Designing a nanobody against a Bacillaceae glutaredoxin

The target is a glutaredoxin from Bacillaceae: MKEVVLYSRPGCKLCEEVKQLIELFDAHVLEVNIEDNPDLLEKYILEIPVVDISGETLDYRSIDYFQLEKRLQ

The starting nanobody, numbered sequentially along its chain, is: QVQLVESGGGLVQAGGSLRLSCAASGFIPGIDLMAWFRRAPGKEREFVAAIELEDGSTFYTDSVKGRFTISRDHAKNTVSLQMNSLRPEDTAVYYCATPNYIDRKTYWGQGTRVTVSA

Here is the predicted structure of the unmutated complex.
Amino acid sequence: MKEVVLYSRPGCKLCEEVKQLIELFDAHVLEVNIEDNPDLLEKYILEIPVVDISGETLDYRSIDYFQLEKRLQ
Amino acid sequence: QVQLVESGGGLVQAGGSLRLSCAASGFIPGIDLMAWFRRAPGKEREFVAAIELEDGSTFYTDSVKGRFTISRDHAKNTVSLQMNSLRPEDTAVYYCATPNYIDRKTYWGQGTRVTVSA
């Protein structure tokens, strides 16, 4: 089972959609709320949702079912 | 396409105030957040403040808390940054930025220069 780190914040609709997409695969989602850490907020406020899969990151510009399938199947 | 235009920059003495504005033009459905970043000479761009446009939640980097206030104006597509108690280290080009989740691009303005003299 792969572990996926999802950087998000409350109220991010696309972040919730991405979480639901990841849950279609045999993967464990670790959600990280960027609002809780100033360094994460600075790094990710314009980038979320951001997923980290085995050290590779994708952001809202590129995440879709196909990109997740390639990495999680 | 979204176009962002900053205004309000200038030269001010330390302790003074400036108010920056960011106006968005073009089609902007689904813009949930507007942020200010700044770049000082020789430095990387750093986060300053952000506002979530639906509920008005605001976020600030530690070095500007209590001195800067981000707000949205009566026009939904206009966001302001009130900068008080300015210091020479606030000298930078200030950029507004917004992610657009529909066309999947981050839009940046061209910047407005703020110079704070001692």
């Amino acid at each position: 089972m792969k572990e996926v780190v999802l950087y998000s914040r409350p109220g991010c609709k696309l972040c919730e959609e991405v979480k639901q997409l990841i849950e279609l695969f045999d993967a464990h989602v670790l959600e990280v709320n960027i609002e809780d850490n100033p360094d994460l907020l600075e790094k990710y406020i314009l980038e979320i949702p951001v997923v980290d899969i085995s050290g590779e990151t994708l952001d809202y510009r590129s995440i879709d079912y196909f990109q997740l399938e390639k990495r999680l199947q | 396409q979204v176009q962002l235009v900053e205004s309000g920059g200038g030269l001010v003495q330390a302790g003074g105030s400036l108010r920056l504005s960011c106006a968005a033009s073009g089609f902007i459905p689904g813009i949930d957040l507007m942020a200010w970043f700044r770049r000082a000479p020789g430095k990387e761009r750093e986060f300053v403040a952000a506002i979530e446009l639906e509920d008005g939640s605001t976020f600030y980097t530690d070095s500007v808390k209590g001195r800067f206030t981000i707000s949205r104006d009566h026009a939904k597509n206009t966001v302001s940054l009130q900068m008080n108690s300015l210091r020479p280290e606030d000298t930078a080009v200030y950029y507004c930025a917004t992610p657009n989740y529909i066309d999947r691009k981050t839009y940046w303005g061209q910047g407005t220069r703020v110079t704070v003299s001692a």

Every structure and effect on binding here is computed, so treat each as a plausible estimate and not a measurement.

We begin with p.Phe59Gln in the binder's CDR2, and predicted binding is essentially unchanged. Phe59 rests against target Glu35. Glutamine keeps that contact, adds a hydrogen bond to it and reaches target Leu41, while binder Arg104 gains a hydrogen bond to the backbone of target Arg61. The additions bring no clear benefit, so the starting design remains the incumbent, the best design so far.

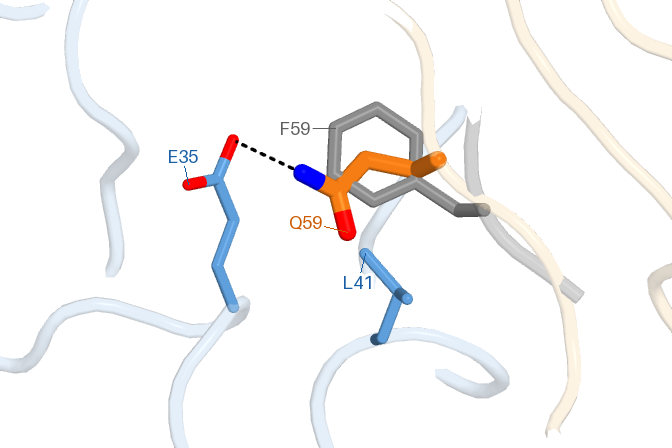
Binder p.Phe59Gln, with the old side chain in gray, the new one in orange, and target Glu35 and Leu41 in blue. Dashes in these pictures mark polar contacts in a single prediction; only those that persist from model to model count as bonds in the text.

Next, p.Ala97Leu at the base of CDR3 ranks lower than the incumbent. Alanine only grazes target Leu46, and with leucine the nanobody cannot be placed reliably on the target. The longer side chain may not fit, but there is no dependable structure in which to check.

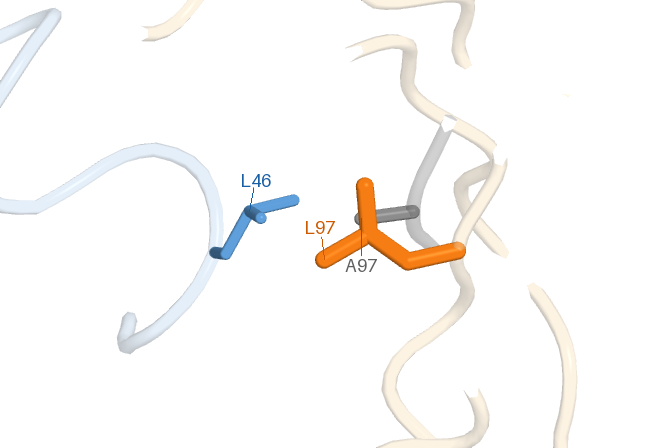
Binder p.Ala97Leu with target Leu46.

With p.Arg104Glu in CDR3, the modelled interaction gets weaker. Arginine lies against target Arg61 and hydrogen-bonds to the backbone of target Tyr60. Glutamate touches both and bonds to Arg61 through its own backbone, but its neighbors suffer: binder Pro99 leaves Tyr60, binder Lys105 loses its backbone bond to Tyr60, and binder Thr106 leaves target Leu46. The cost probably lies in this loosening of the loop.

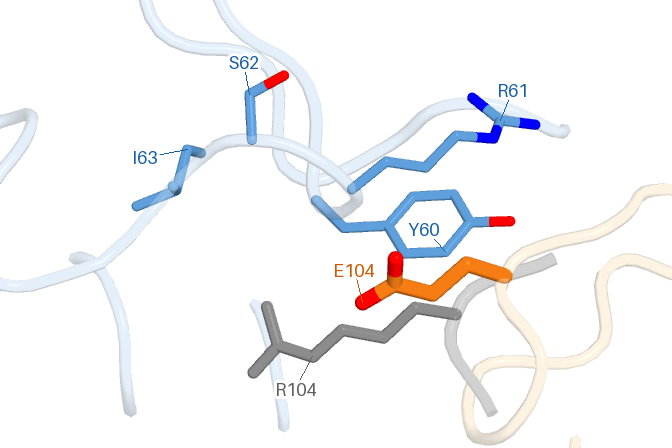
Binder p.Arg104Glu with target Tyr60, Arg61, Ser62 and Ile63.

At the same position, p.Arg104Lys comes out level in the prediction. Lysine still leans on target Arg61 but lacks the hydrogen bond to the backbone of target Tyr60, which suggests that this bond is dispensable. Arginine stays.

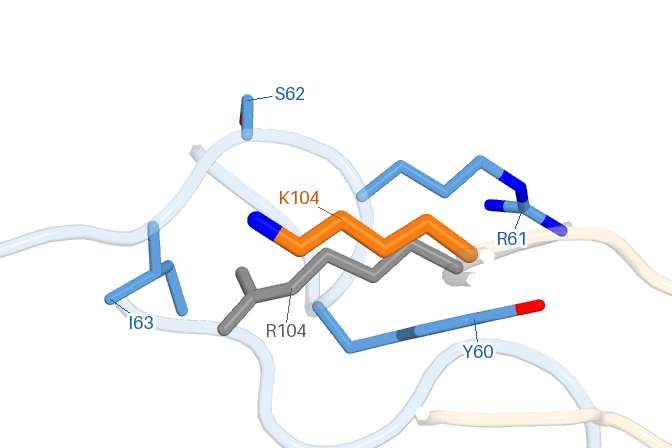
Binder p.Arg104Lys beside target Tyr60 through Ile63.

Moving to CDR1, p.Leu33Asp reduces predicted binding. Leucine makes a hydrophobic contact with target Ile45, whereas the aspartate variant has no trustworthy binding geometry. A likely reason is that a carboxylate is costly to strip of water beside a nonpolar side chain.

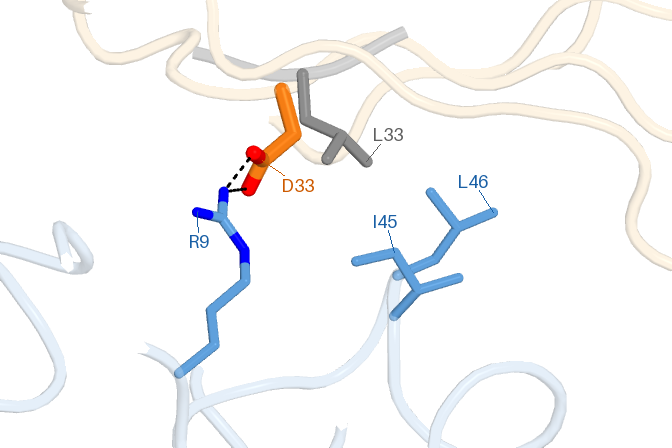
Binder p.Leu33Asp with target Arg9, Ile45 and Leu46.

The CDR3 substitution p.Lys105Trp scores below the incumbent. Either residue bonds to target Tyr60 through its backbone, so the direct contact does not explain the drop. Elsewhere, binder Thr106 loses touch with target Leu46, and binder Glu46 comes close to target Glu42. The bulky ring may shift the nanobody enough to bring these negative charges together.

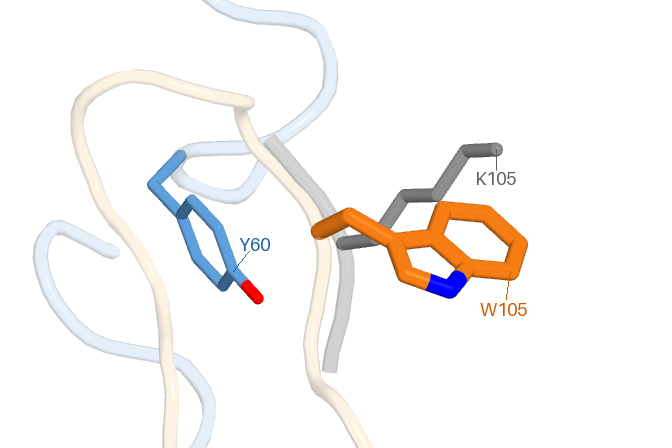
Binder p.Lys105Trp with target Tyr60.

Also in CDR3, p.Pro99Asn ranks about the same as the incumbent. Proline sits against target Leu46 and Tyr60. Asparagine does too, and adds hydrogen bonds to Tyr60 and the Leu46 backbone. However, binder Tyr101 parts from Tyr60 and binder Thr106 from Leu46, so the polar gains may be offset by lost packing.

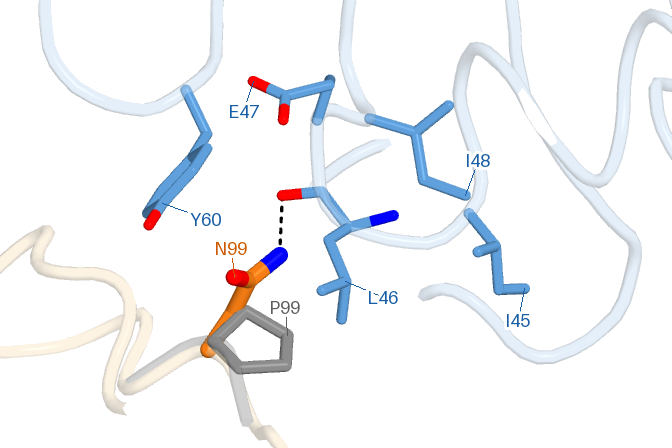
Binder p.Pro99Asn with target Ile45 through Ile48 and Tyr60.

The next round, p.Lys105Arg, leaves predicted binding unchanged. The backbone hydrogen bond to target Tyr60 persists, and one flexible, positive side chain apparently substitutes for another without the disturbance seen with tryptophan.

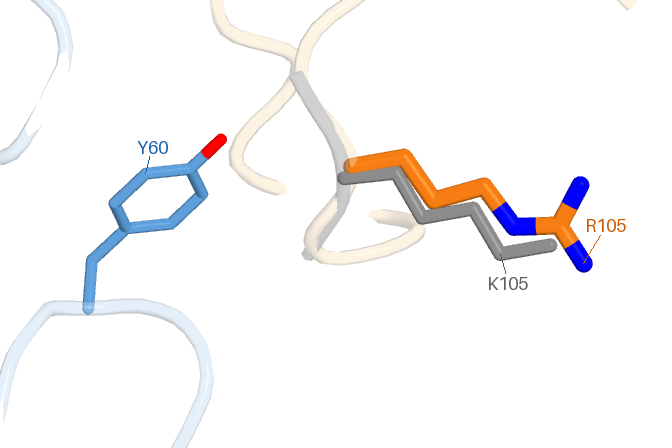
Binder p.Lys105Arg with target Tyr60.

In CDR2, p.Glu52Asp comes out ahead in the prediction and becomes the incumbent. Both acids form a salt bridge with target Arg9, so the contacts alone do not explain the gain. Aspartate is shorter by a methylene group and may hold the bridge with less loss of flexibility. Asp52 is carried forward.

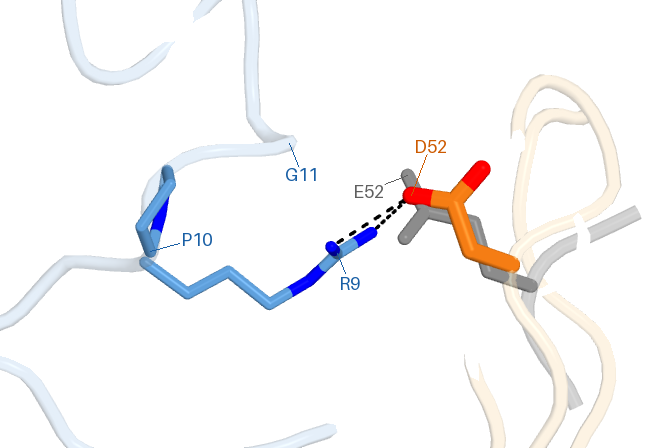
Binder p.Glu52Asp with target Arg9, Pro10 and Gly11.

On this background, p.Phe59Gly makes the modelled interaction much weaker. The packing against target Glu35 disappears, leaving only a faint brush with target Leu41. Binder Arg104 also loses the hydrogen bond it makes in this incumbent to the backbone of target Ile63. Removing the side chain probably leaves a gap, and glycine may also loosen the CDR2 backbone.

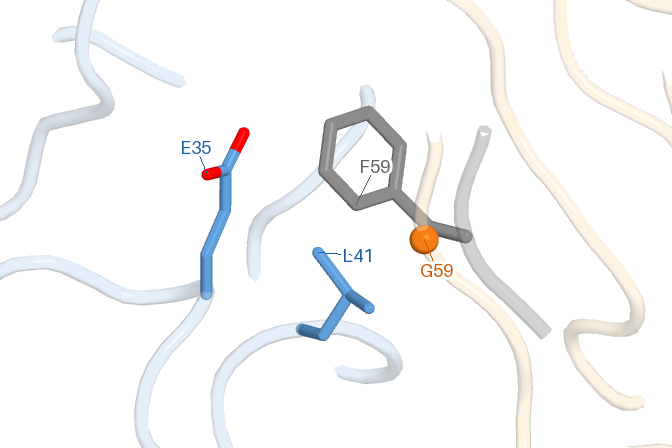
Binder p.Phe59Gly with target Glu35 and Leu41.

Next door in CDR2, p.Thr58Gln makes no real difference to predicted binding. Neither threonine nor glutamine keeps a consistent contact with the target, which presumably explains the indifference.

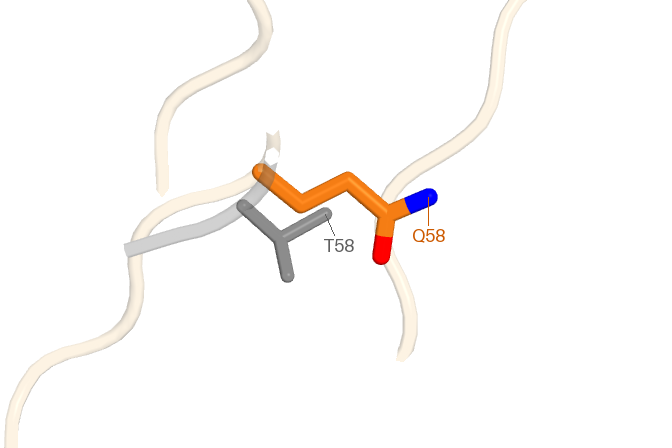
Binder p.Thr58Gln, with no target residue near enough to draw.

The substitution p.Phe59Lys ranks alongside the incumbent. Lysine lies against target Glu35, as the ring does, and also forms a salt bridge with it. Charge pairs often repay little more than the cost of displacing water, which may be the case here. Phenylalanine stays.

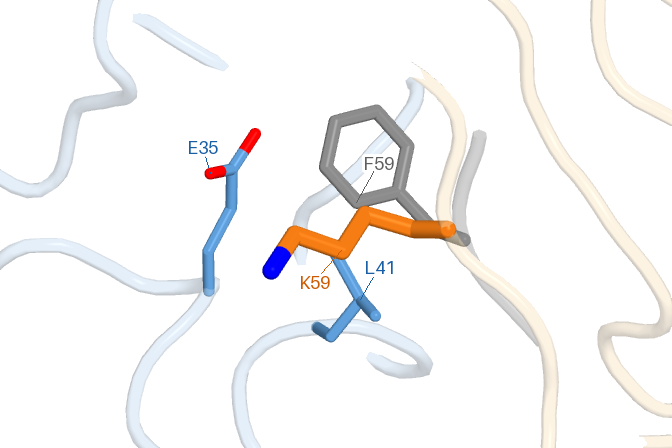
Binder p.Phe59Lys with target Glu35 and Leu41.

Back in CDR3, p.Pro99Val is a draw in the prediction. Valine preserves the packing with target Leu46 and Tyr60 while the loop trades contacts. Binder Tyr101 moves from target Tyr60 to target Lys13, binder Arg104 moves from target Arg61 to Tyr60, and binder Lys105 gives up its backbone bond to Tyr60. The exchanges appear to balance.

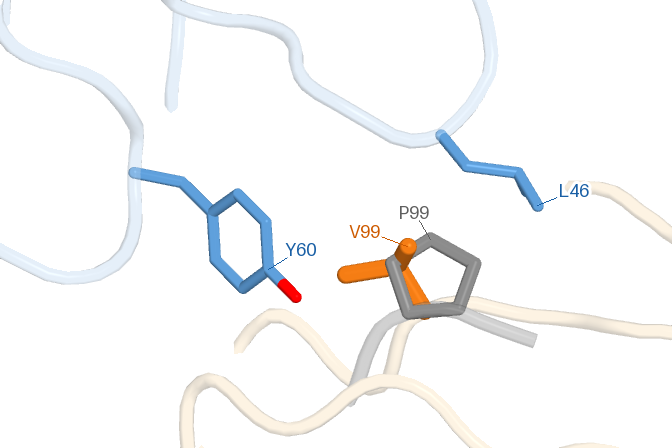
Binder p.Pro99Val with target Leu46 and Tyr60.

With p.Arg104Phe, the design comes out behind in the prediction. Arginine's contact with target Arg61 and its bond to the backbone of target Ile63 give way to a ring resting on target Tyr60. Meanwhile, Tyr60 loses its packing with binder Pro99 and its bonds to the backbones of binder Lys105 and Thr106. As with glutamate, the damage seems to spread along the loop.

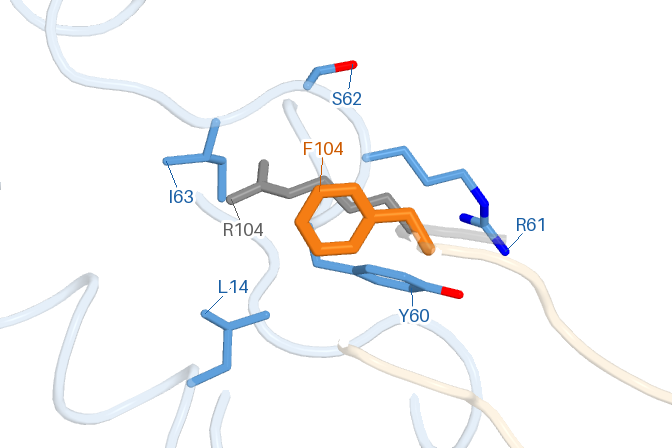
Binder p.Arg104Phe with target Leu14 and Tyr60 through Ile63.

Now consider p.Arg104Leu, for which predicted binding holds steady. Leucine also exchanges arginine's contacts for packing against target Tyr60, but the neighboring contacts survive. We can infer that positive charge matters less here than leaving the rest of CDR3 seated. The incumbent keeps arginine.

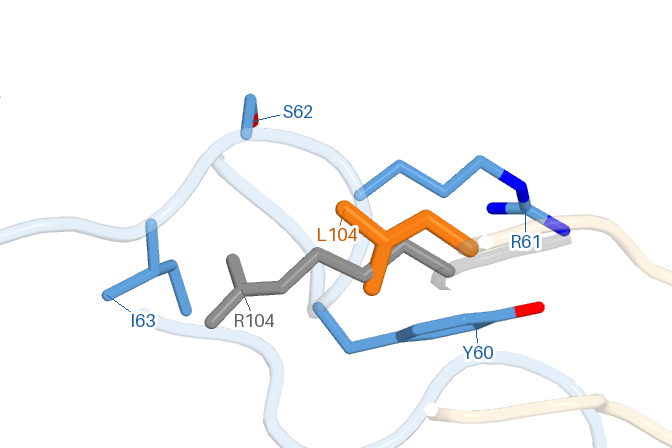
Binder p.Arg104Leu beside target Tyr60 through Ile63.

In CDR2, p.Phe59Val scores on a par with the incumbent. Valine maintains the contact with target Glu35 and reaches target Leu41, while target Arg9 gains a salt bridge with binder Asp32 and a contact with binder Leu33. Since glutamine, lysine and valine all serve and glycine does not, having a side chain here seems to count for more than its chemistry.

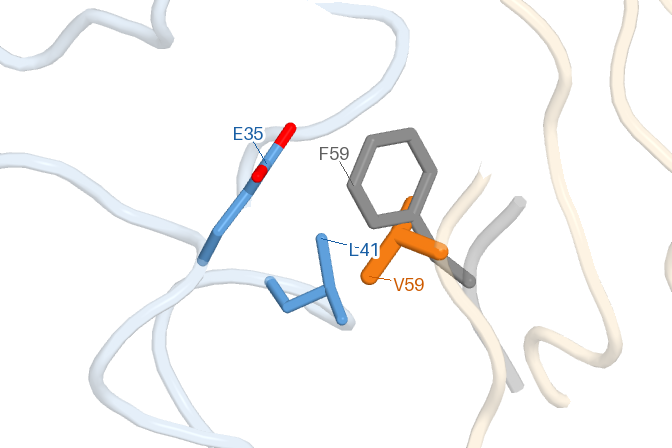
Binder p.Phe59Val with target Glu35 and Leu41.

The CDR1 substitution p.Leu33Tyr ranks far lower than the incumbent. Like leucine, tyrosine touches target Ile45, and it adds a hydrogen bond to that residue's backbone. Binder Phe59 gains a contact with target Arg9, while binder Arg104 loses its bond to the backbone of target Ile63. These changes hardly account for so large a fall. Taken with aspartate, the result suggests a site suited to a nonpolar side chain of moderate size.

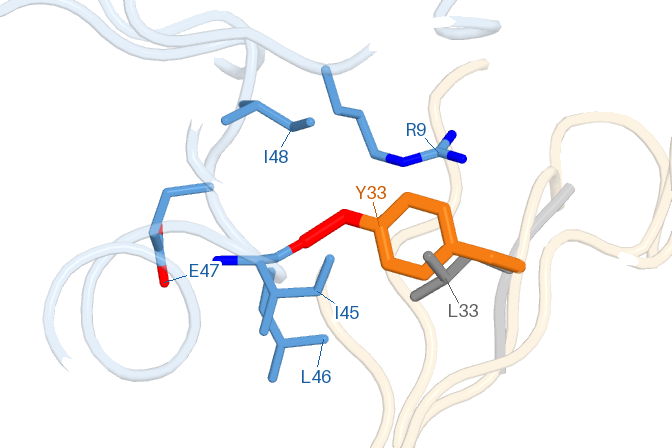
Binder p.Leu33Tyr with target Arg9 and Ile45 through Ile48.

With p.Tyr101His in CDR3, predicted binding is improved, and His101 joins Asp52 in the new incumbent. Histidine retains tyrosine's packing against target Leu14 and Tyr60 and adds a hydrogen bond to the backbone of target Ile48. Elsewhere, binder Phe59 reaches target Leu41 and binder Thr106 releases target Leu46. The smaller ring plausibly helps by placing a nitrogen within bonding reach while still offering a flat face for packing.

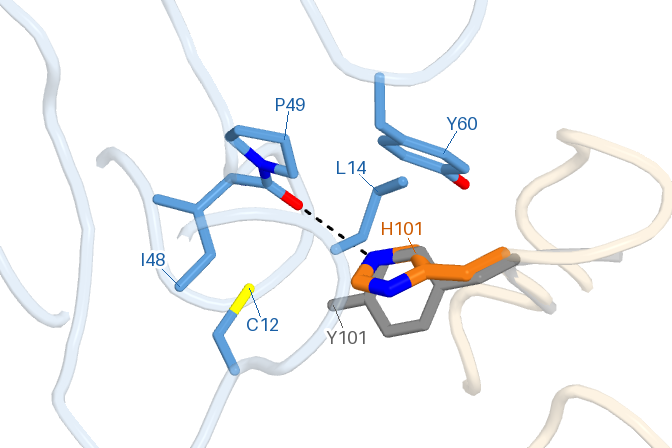
Binder p.Tyr101His with target Cys12, Leu14, Ile48, Pro49 and Tyr60.

At the base of CDR3, p.Ala97Val leaves the modelled interaction about as strong as before, and alanine stays. In this incumbent alanine already rests against target Leu46, and valine does the same. There may be room for a small branch but not for leucine, although leucine was tried on a different background.

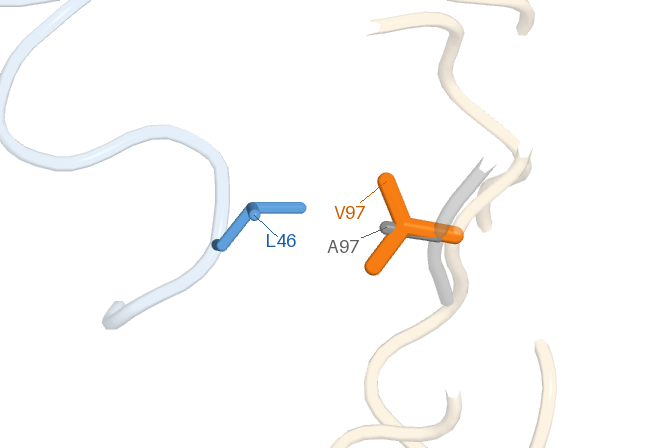
Binder p.Ala97Val with target Leu46.

The best design overall carries p.Glu52Asp and p.Tyr101His. It ranks far higher than the starting nanobody, and its interface is predicted with moderate confidence. Its sequence is: QVQLVESGGGLVQAGGSLRLSCAASGFIPGIDLMAWFRRAPGKEREFVAAIDLEDGSTFYTDSVKGRFTISRDHAKNTVSLQMNSLRPEDTAVYYCATPNHIDRKTYWGQGTRVTVSA

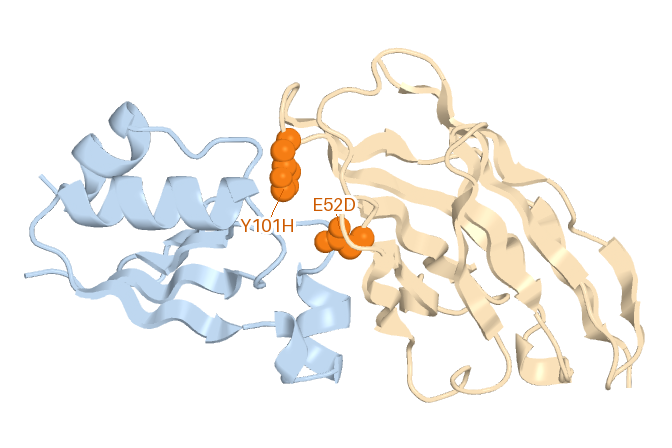
The final complex, with the target in pale blue, the binder in pale orange, and the side chains from p.Glu52Asp and p.Tyr101His as orange spheres.

What does this target want from a binder? The predictions favor nonpolar cover for target Ile45 and Leu46. Binder Leu33, Ala97 and Pro99 supply it, together with framework Phe37, Phe47 and Trp108, which were never varied. Binder position 33 does best with leucine among the residues tried, position 97 suits a small side chain, and position 99 accepts compact ones.

Around that patch, the predictions favor aspartate at binder position 52, facing target Arg9, and the final model also pairs binder Glu54 with target Lys13. They favor histidine at binder position 101, where it combines ring packing with a bond to the target backbone. Binder residues 104 to 106 are best kept seated along target Tyr60 and Arg61, with arginine, lysine or leucine at 104 and lysine or arginine at 105. Binder position 59 needs a side chain that reaches target Glu35, and several kinds will do.

The predictions argue against aspartate or tyrosine at binder position 33, glycine at 59, leucine at 97, glutamate or phenylalanine at 104, and tryptophan at 105. An extra hydrogen bond or salt bridge often earns nothing, and the substitutions they favor are modest ones that keep the residue's existing contacts with a somewhat smaller side chain.